# Mutating a nanobody against PqqD

The target is the pyrroloquinoline quinone biosynthesis peptide chaperone PqqD from Burkholderiales.

Target sequence: MNTALPLLSEHLRMRYEPAHAVWMLFLPDGVMKLNDSAAEIIRRCDGRHTVQAIVNELEELFETSGIATQVQTLIDEGTRRGWLV

Starting nanobody, numbered sequentially: EVQLVESGGGLVQPGGSLTLSCAASGFTFALRIVAWYRQAPGKKRELVAGITSLKRPNYMDSVKGRFTISRDNAKNSVYLQMNSLRAEDTAVYYCATIDDILIFTEPSESDYDLWGQGTLVTVSS

Modelled complex:
């Protein structure tokens, strides 16, 4: 499994739900609401961002630094669940 | 050391205001959902307000319009502005947090893994 350019599995879809201001993850067996950090990380898993590029963008968005380990942890867990490739 | 420290509790008359603060040390709030819970004597602990990593608040019905939750990532702090206080708001108020990454979704009370010691708010004449 290649995590250098993480990619949301082709069997899953993300959709924004404007009525509740939330991102939804559509799985083969259900739908789940994503929290804000998970949504921002996963929506950047498009096969075109390195993990470092995702970190750089999110450090700006969340006005913080030092989140590389947290971003990698989420990507690792998404990969383990089969959500990311 | 990782910890949350609440402050700002005290005695206030009905109709009064208090601002609670929750400061994190040893970690950043940046990718975390933060919530205020409260527990009155003999009652179950209940969610008062939460705020997402992108500053989206939610409130229990009885405090909507009276309480405001906010966060300041640069100061690594979360605040609860409590206005129009009532006797039923008397409780110990707890700050709690969890990494968004650990749960992927909206948290329930049992998902929160780091809690402060609490700050007492007493609303009495």
């Amino acid at each position: 499994m290649n995590t250098a350019l993480p990619l949301l599995s082709e069997h899953l879809r993300m959709r924004y739900e404007p009525a509740h201001a939330v991102w939804m993850l559509f799985l083969p067996d259900g739908v789940m609401k994503l929290n804000d950090s998970a949504a921002e990380i996963i929506r950047r898993c498009d096969g075109r961002h390195t993990v470092q590029a995702i970190v750089n963008e999110l450090e700006e968005l969340f006005e913080t630094s030092g989140i590389a380990t947290q971003v990698q942890t989420l990507i690792d867990e998404g990969t383990r669940r089969g959500w990311l490739v | 050391e990782v910890q949350l420290v609440e402050s700002g509790g005290g005695l206030v008359q009905p109709g009064g205001s208090l601002t609670l603060s929750c400061a994190a040390s040893g970690f950043t709030f940046a990718l975390r959902i933060v919530a205020w819970y409260r527990q009155a004597p003999g009652k179950k602990r209940e969610l008062v307000a939460g705020i997402t990593s992108l500053k989206r608040p939610n409130y229990m019905d009885s405090v909507k319009g009276r309480f405001t939750i906010s966060r300041d990532n640069a100061k690594n702090s979360v605040y609860l502005q409590m206005n129009s206080l009532r006797a039923e708001d008397t409780a110990v108020y707890y700050c709690a947090t969890i990494d968004d990454i650990l749960i992927f979704t909206e948290p329930s009370e049992s998902d929160y893994d780091l809690w402060g010691q609490g700050t007492l708010v007493t609303v009495s004449s």

All structures and outcomes here come from computed models of the complex, not from measurements.

## Design 1: T52A

Problem: What does T52A in the binder's CDR2 do?

Solution: Predicted binding is weaker. T52 hydrogen-bonds to and rests against target D36, which alanine hardly reaches. Losing the hydroxyl is a likely cause. The starting sequence remains the template, the best design so far.

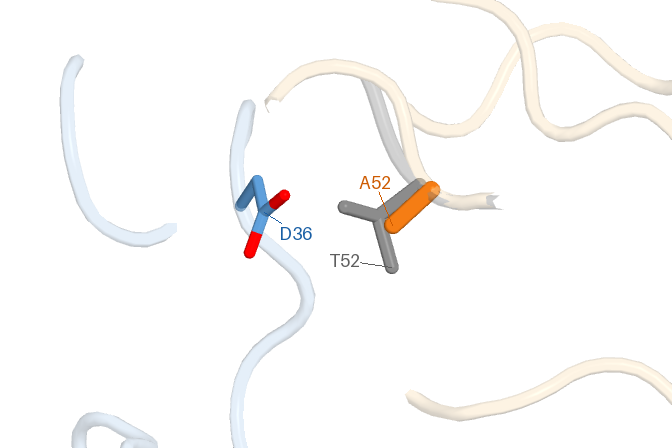
T52A beside target D36, with the old side chain gray, the new one orange and target residues blue. These views use one predicted model apiece and draw its polar contacts as dashes; the text counts only contacts that most of the models share.

## Design 2: R56Y

Problem: How does R56Y in CDR2 fare?

Solution: The modelled interaction is about the same, so R56 stays. Tyrosine gives up a salt bridge to target D36 and a hydrogen bond to the target's A21 backbone. New contacts elsewhere, including binder L102 against target E77, may compensate.

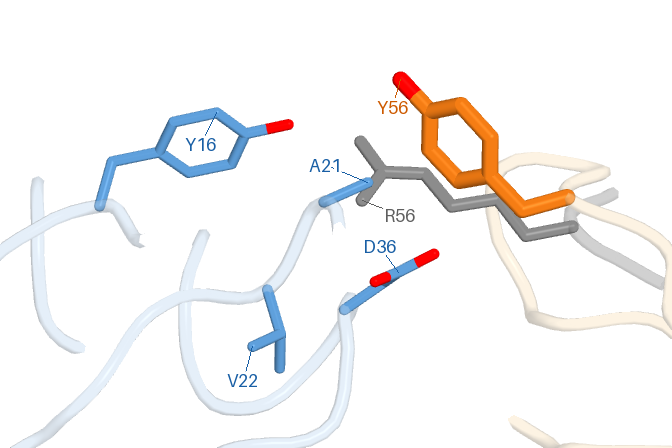
R56Y with target Y16, A21, V22 and D36.

## Design 3: A30G and S53A

Problem: What follows from pairing A30G in CDR1 with S53A in CDR2?

Solution: The pair is computed to be favorable and joins the template. G30 largely lets go of target T64, while A53 loses a hydrogen bond to target S37 but still meets F62. The backbone of binder L31 gains hydrogen bonds to target S37 and Q70. Smaller residues may let the loops settle closer, though neither mutation is tested alone.

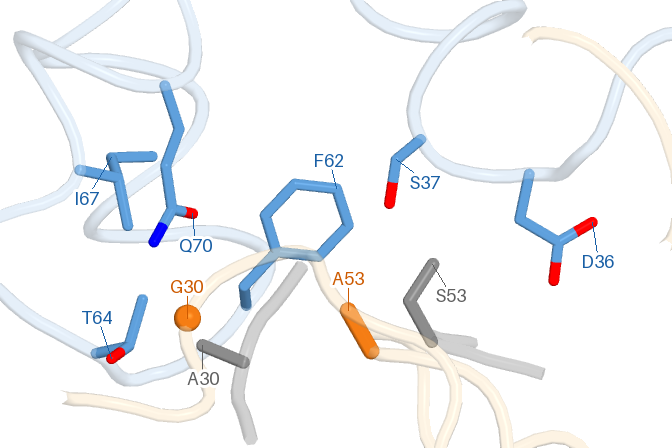
A30G and S53A among target D36, S37, F62, T64, I67 and Q70.

## Design 4: G30Q and F104S

Problem: What happens with G30Q in CDR1 and F104S in CDR3?

Solution: Predicted binding hardly changes, and the template stands. Serine loses F104's backbone hydrogen bonds to target N35 and its packing in a largely hydrophobic patch including A38, I42, L74 and W83. Q30 adds hydrogen bonds to the target backbone at S65 and G66, and binder I101 and L102 reach target L74, perhaps offsetting the loss.

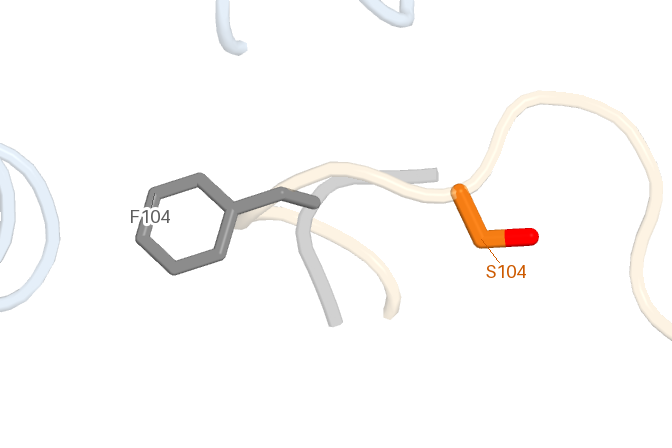
F104S, with the old binder laid onto the new pose and no target residue near enough to draw.

## Design 5: K55R

Problem: Does K55R in CDR2 make a difference?

Solution: It is computed to be neutral, and K55 stays. Both positively charged side chains form a salt bridge with target E63.

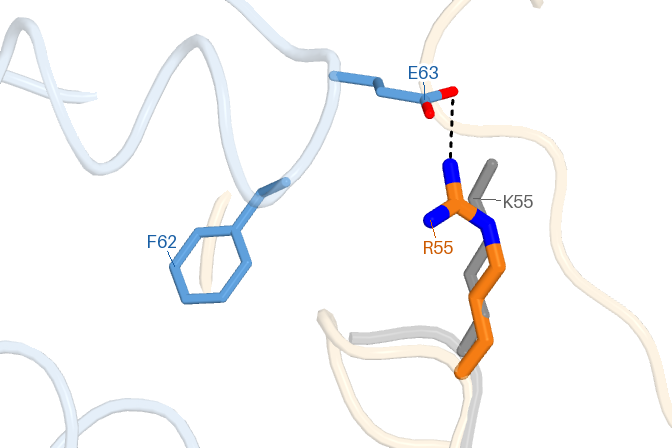
K55R near target F62 and E63.

## Design 6: F104K

Problem: How does the template respond to F104K?

Solution: The design is expected to bind about as well and is not adopted. Lysine leaves the hydrophobic patch but retains a backbone hydrogen bond to target N35. Binder I101 and I103 now meet target L74 and W83, respectively, suggesting that neighbors can cover for the missing ring.

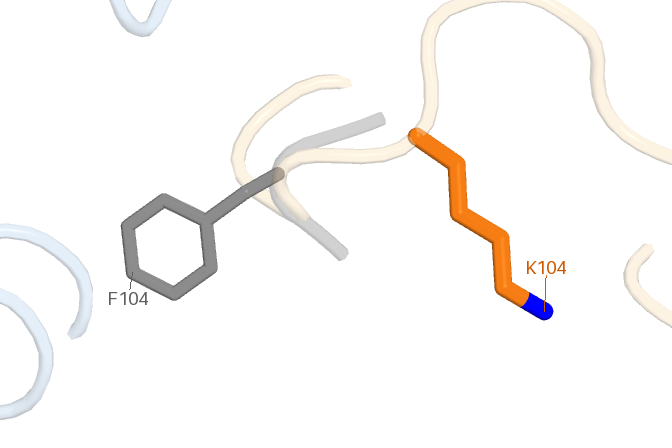
F104K, with the old binder overlaid on the new pose and no target residue within drawing range.

## Design 7: I33P

Problem: What is the effect of I33P in CDR1?

Solution: The modelled interaction gets stronger, and P33 enters the template. Contacts do not explain this: isoleucine only grazes target N35, and proline has no lasting contact. Proline may restrict the loop to a useful shape.

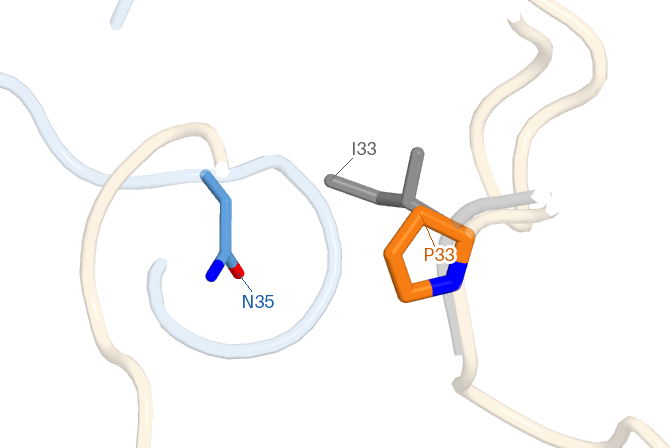
I33P near target N35.

## Design 8: I101V

Problem: What does I101V in CDR3 change?

Solution: Predicted binding stays level, so I101 remains. The shorter hydrophobic side chain lies against target T73 instead of Q70, apparently an even trade.

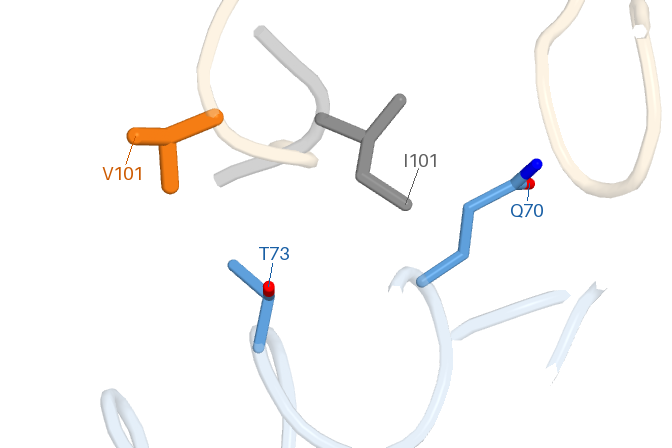
I101V with target Q70 and T73.

## Design 9: T28V and A53D

Problem: How do T28V in CDR1 and A53D in CDR2 fare together?

Solution: This is expected to be a weaker binder, and both mutations are dropped. D53 hydrogen-bonds to target S37 but brings negative charge close to target D36, and binder L54 loses contact with target L61. Position 28 only brushes the target either way. Charge repulsion is plausible, although A53D is not isolated.

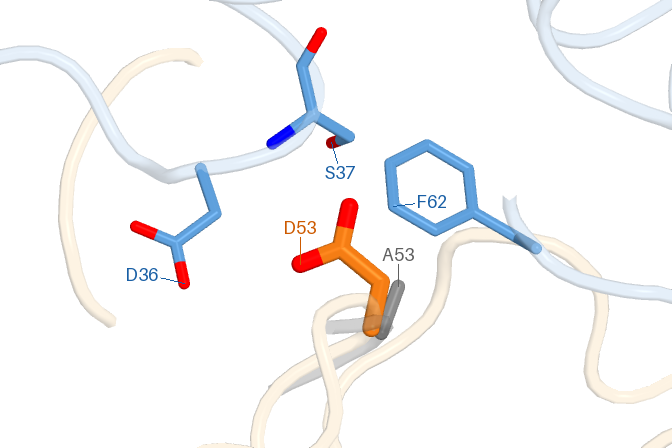
A53D beside target D36, S37 and F62.

## Design 10: K55E

Problem: What comes of reversing a CDR2 charge with K55E?

Solution: Little changes in predicted binding, and the template is retained. The salt bridge to target E63 disappears with nothing in its place, suggesting that it contributes little.

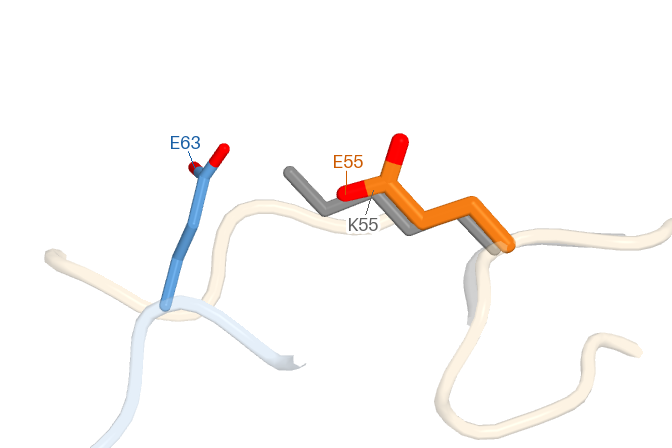
K55E and target E63.

## Design 11: F29S and L102R

Problem: What do F29S in CDR1 and L102R in CDR3 do together?

Solution: They are computed to be neutral and are set aside. Serine loses only a glancing contact with target Q70. Arginine lies against target T73 and E77 as leucine does, perhaps using its long hydrocarbon stem.

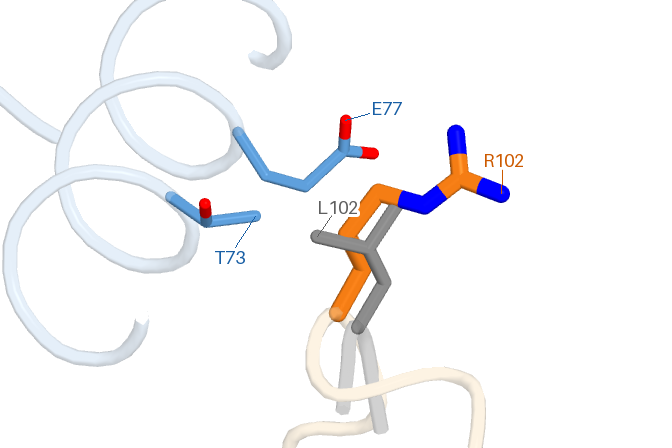
L102R against target T73 and E77.

## Design 12: T105V

Problem: Does T105V in CDR3 alter the result?

Solution: The modelled interaction holds steady, and T105 stays. Similarly shaped valine keeps the packing against target M32 and the backbone hydrogen bond to N35, so the hydroxyl appears dispensable.

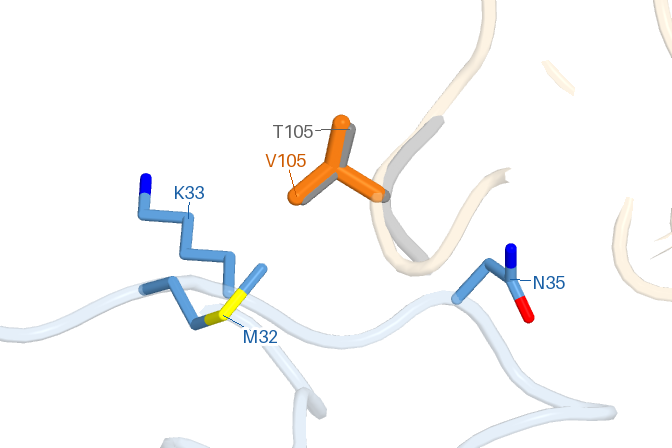
T105V with target M32, K33 and N35.

## Design 13: T28N

Problem: How does T28N in CDR1 compare with the template?

Solution: Predicted binding is similar, so T28 remains. Asparagine turns a faint contact into a hydrogen bond with the target's S65 backbone, while binder R56 stops packing against target D36. An added hydrogen bond need not bring a net gain.

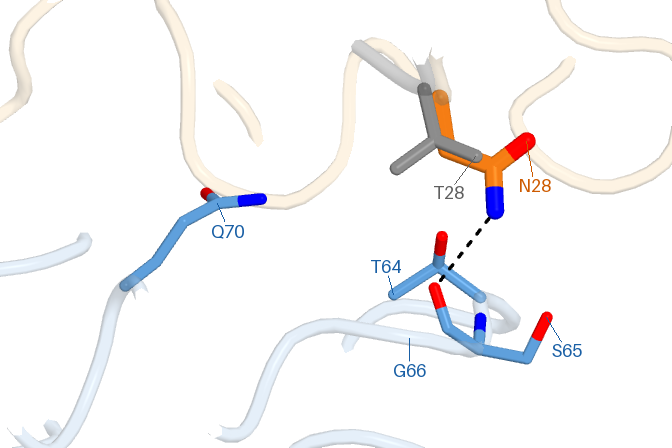
T28N near target T64, S65, G66 and Q70.

## Design 14: R32T and F104W

Problem: What results from R32T in CDR1 with F104W in CDR3?

Solution: The design is expected to be a comparable binder, leaving the template unchanged. Tryptophan occupies the same patch, reaching target L34 and G78 while giving up E77 and R81, so there seems to be room for a larger ring. Position 32 makes only marginal contact either way.

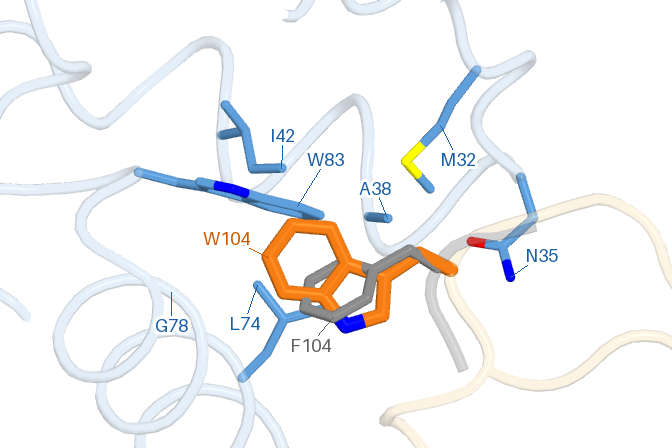
F104W among target M32, N35, A38, I42, L74, G78 and W83.

## Design 15: R32Y

Problem: What does R32Y in CDR1 do?

Solution: Predicted binding is stronger, and Y32 is carried forward. Arginine skims target Q70, and tyrosine only skims S37 and Q70, so the benefit is probably indirect. Binder T28 gains a hydrogen bond to target T64, and the backbones of binder A53 and L54 bond to target D36, although some other contacts are lost.

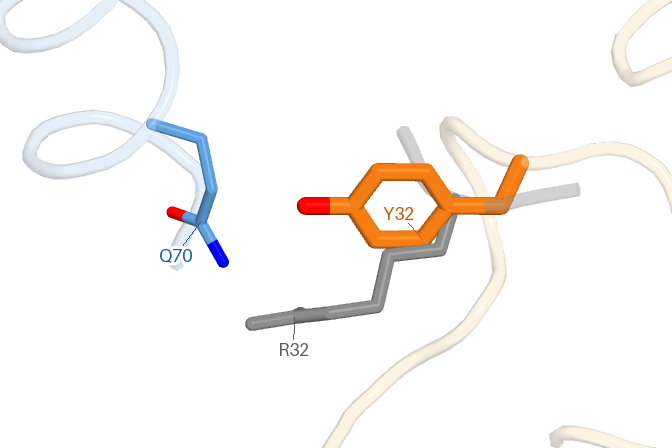
R32Y near target Q70.

## Design 16: A53F and L54W

Problem: How do A53F and L54W in CDR2 fare?

Solution: The modelled interaction gets far weaker, and the pair is discarded. Both rings touch target D36, E40 and F62, but the backbone hydrogen bonds to D36 disappear, as does contact with target L61. Binder L31 also loses its packing against target S37 and F62. The combined bulk probably displaces the loops.

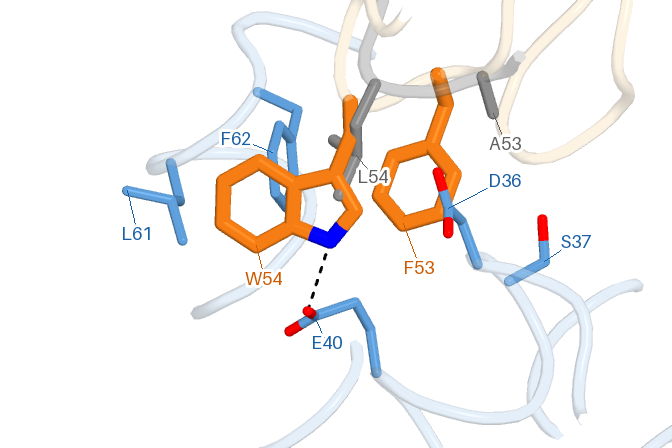
A53F and L54W with target D36, S37, E40, L61 and F62.

## Design 17: I101V and F104Y

Problem: What happens when CDR3 carries both I101V and F104Y?

Solution: The combination is computed to be strongly unfavorable and is not kept. Valine loses I101's packing against target I41, Q70, T73 and L74. Tyrosine stays in the patch and hydrogen-bonds to the target backbone at L74 and G78, while CDR2 loses its backbone bonds to target D36. Accommodating the hydroxyl may shift the binder. However, I101V is neutral only as tested on an earlier template, where I101 touches less, so neither mutation can be singled out.

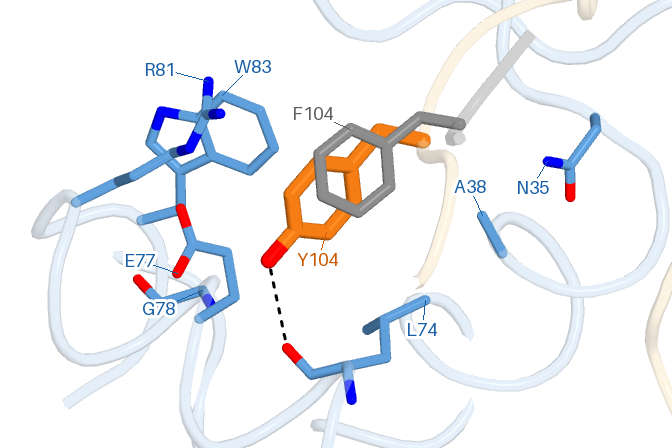
F104Y among target N35, A38, L74, E77, G78, R81 and W83.

## What the target wants

The best overall is design 15, which carries A30G, R32Y, I33P and S53A. It is expected to be a far stronger binder than the start, and its interface is predicted with confidence.

Final sequence: EVQLVESGGGLVQPGGSLTLSCAASGFTFGLYPVAWYRQAPGKKRELVAGITALKRPNYMDSVKGRFTISRDNAKNSVYLQMNSLRAEDTAVYYCATIDDILIFTEPSESDYDLWGQGTLVTVSS

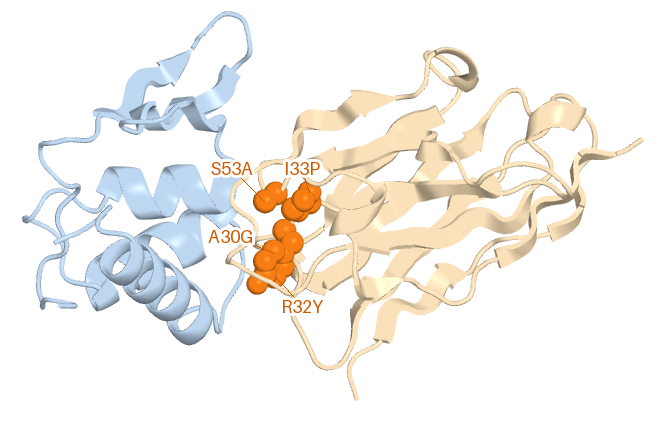
The final complex, with the target pale blue, the binder pale orange and side chains that differ from the start as orange spheres.

Around target D36 and F62, the predictions favor a compact CDR2: a hydroxyl at binder position 52, a small residue at 53 and leucine at 54, with backbone hydrogen bonds to D36. The salt bridges from binder K55 and R56 appear optional.

In CDR1, hydrophobic L31 lies against target S37, F62, I67 and Q70. The models favor G30 (tested with A53), Y32 and P33 around it, probably for loop shape.

In CDR3, hydrophobic I101 and F104 cover the surface around target L74 and W83, while the backbone of binder residues 103 to 105 bonds to target N35. Position 104 tolerates several replacements despite its extensive contacts.

The predictions argue against removing the hydroxyl at 52, and against three pairs: acidic D53 with V28, bulky rings at both 53 and 54, and V101 with Y104.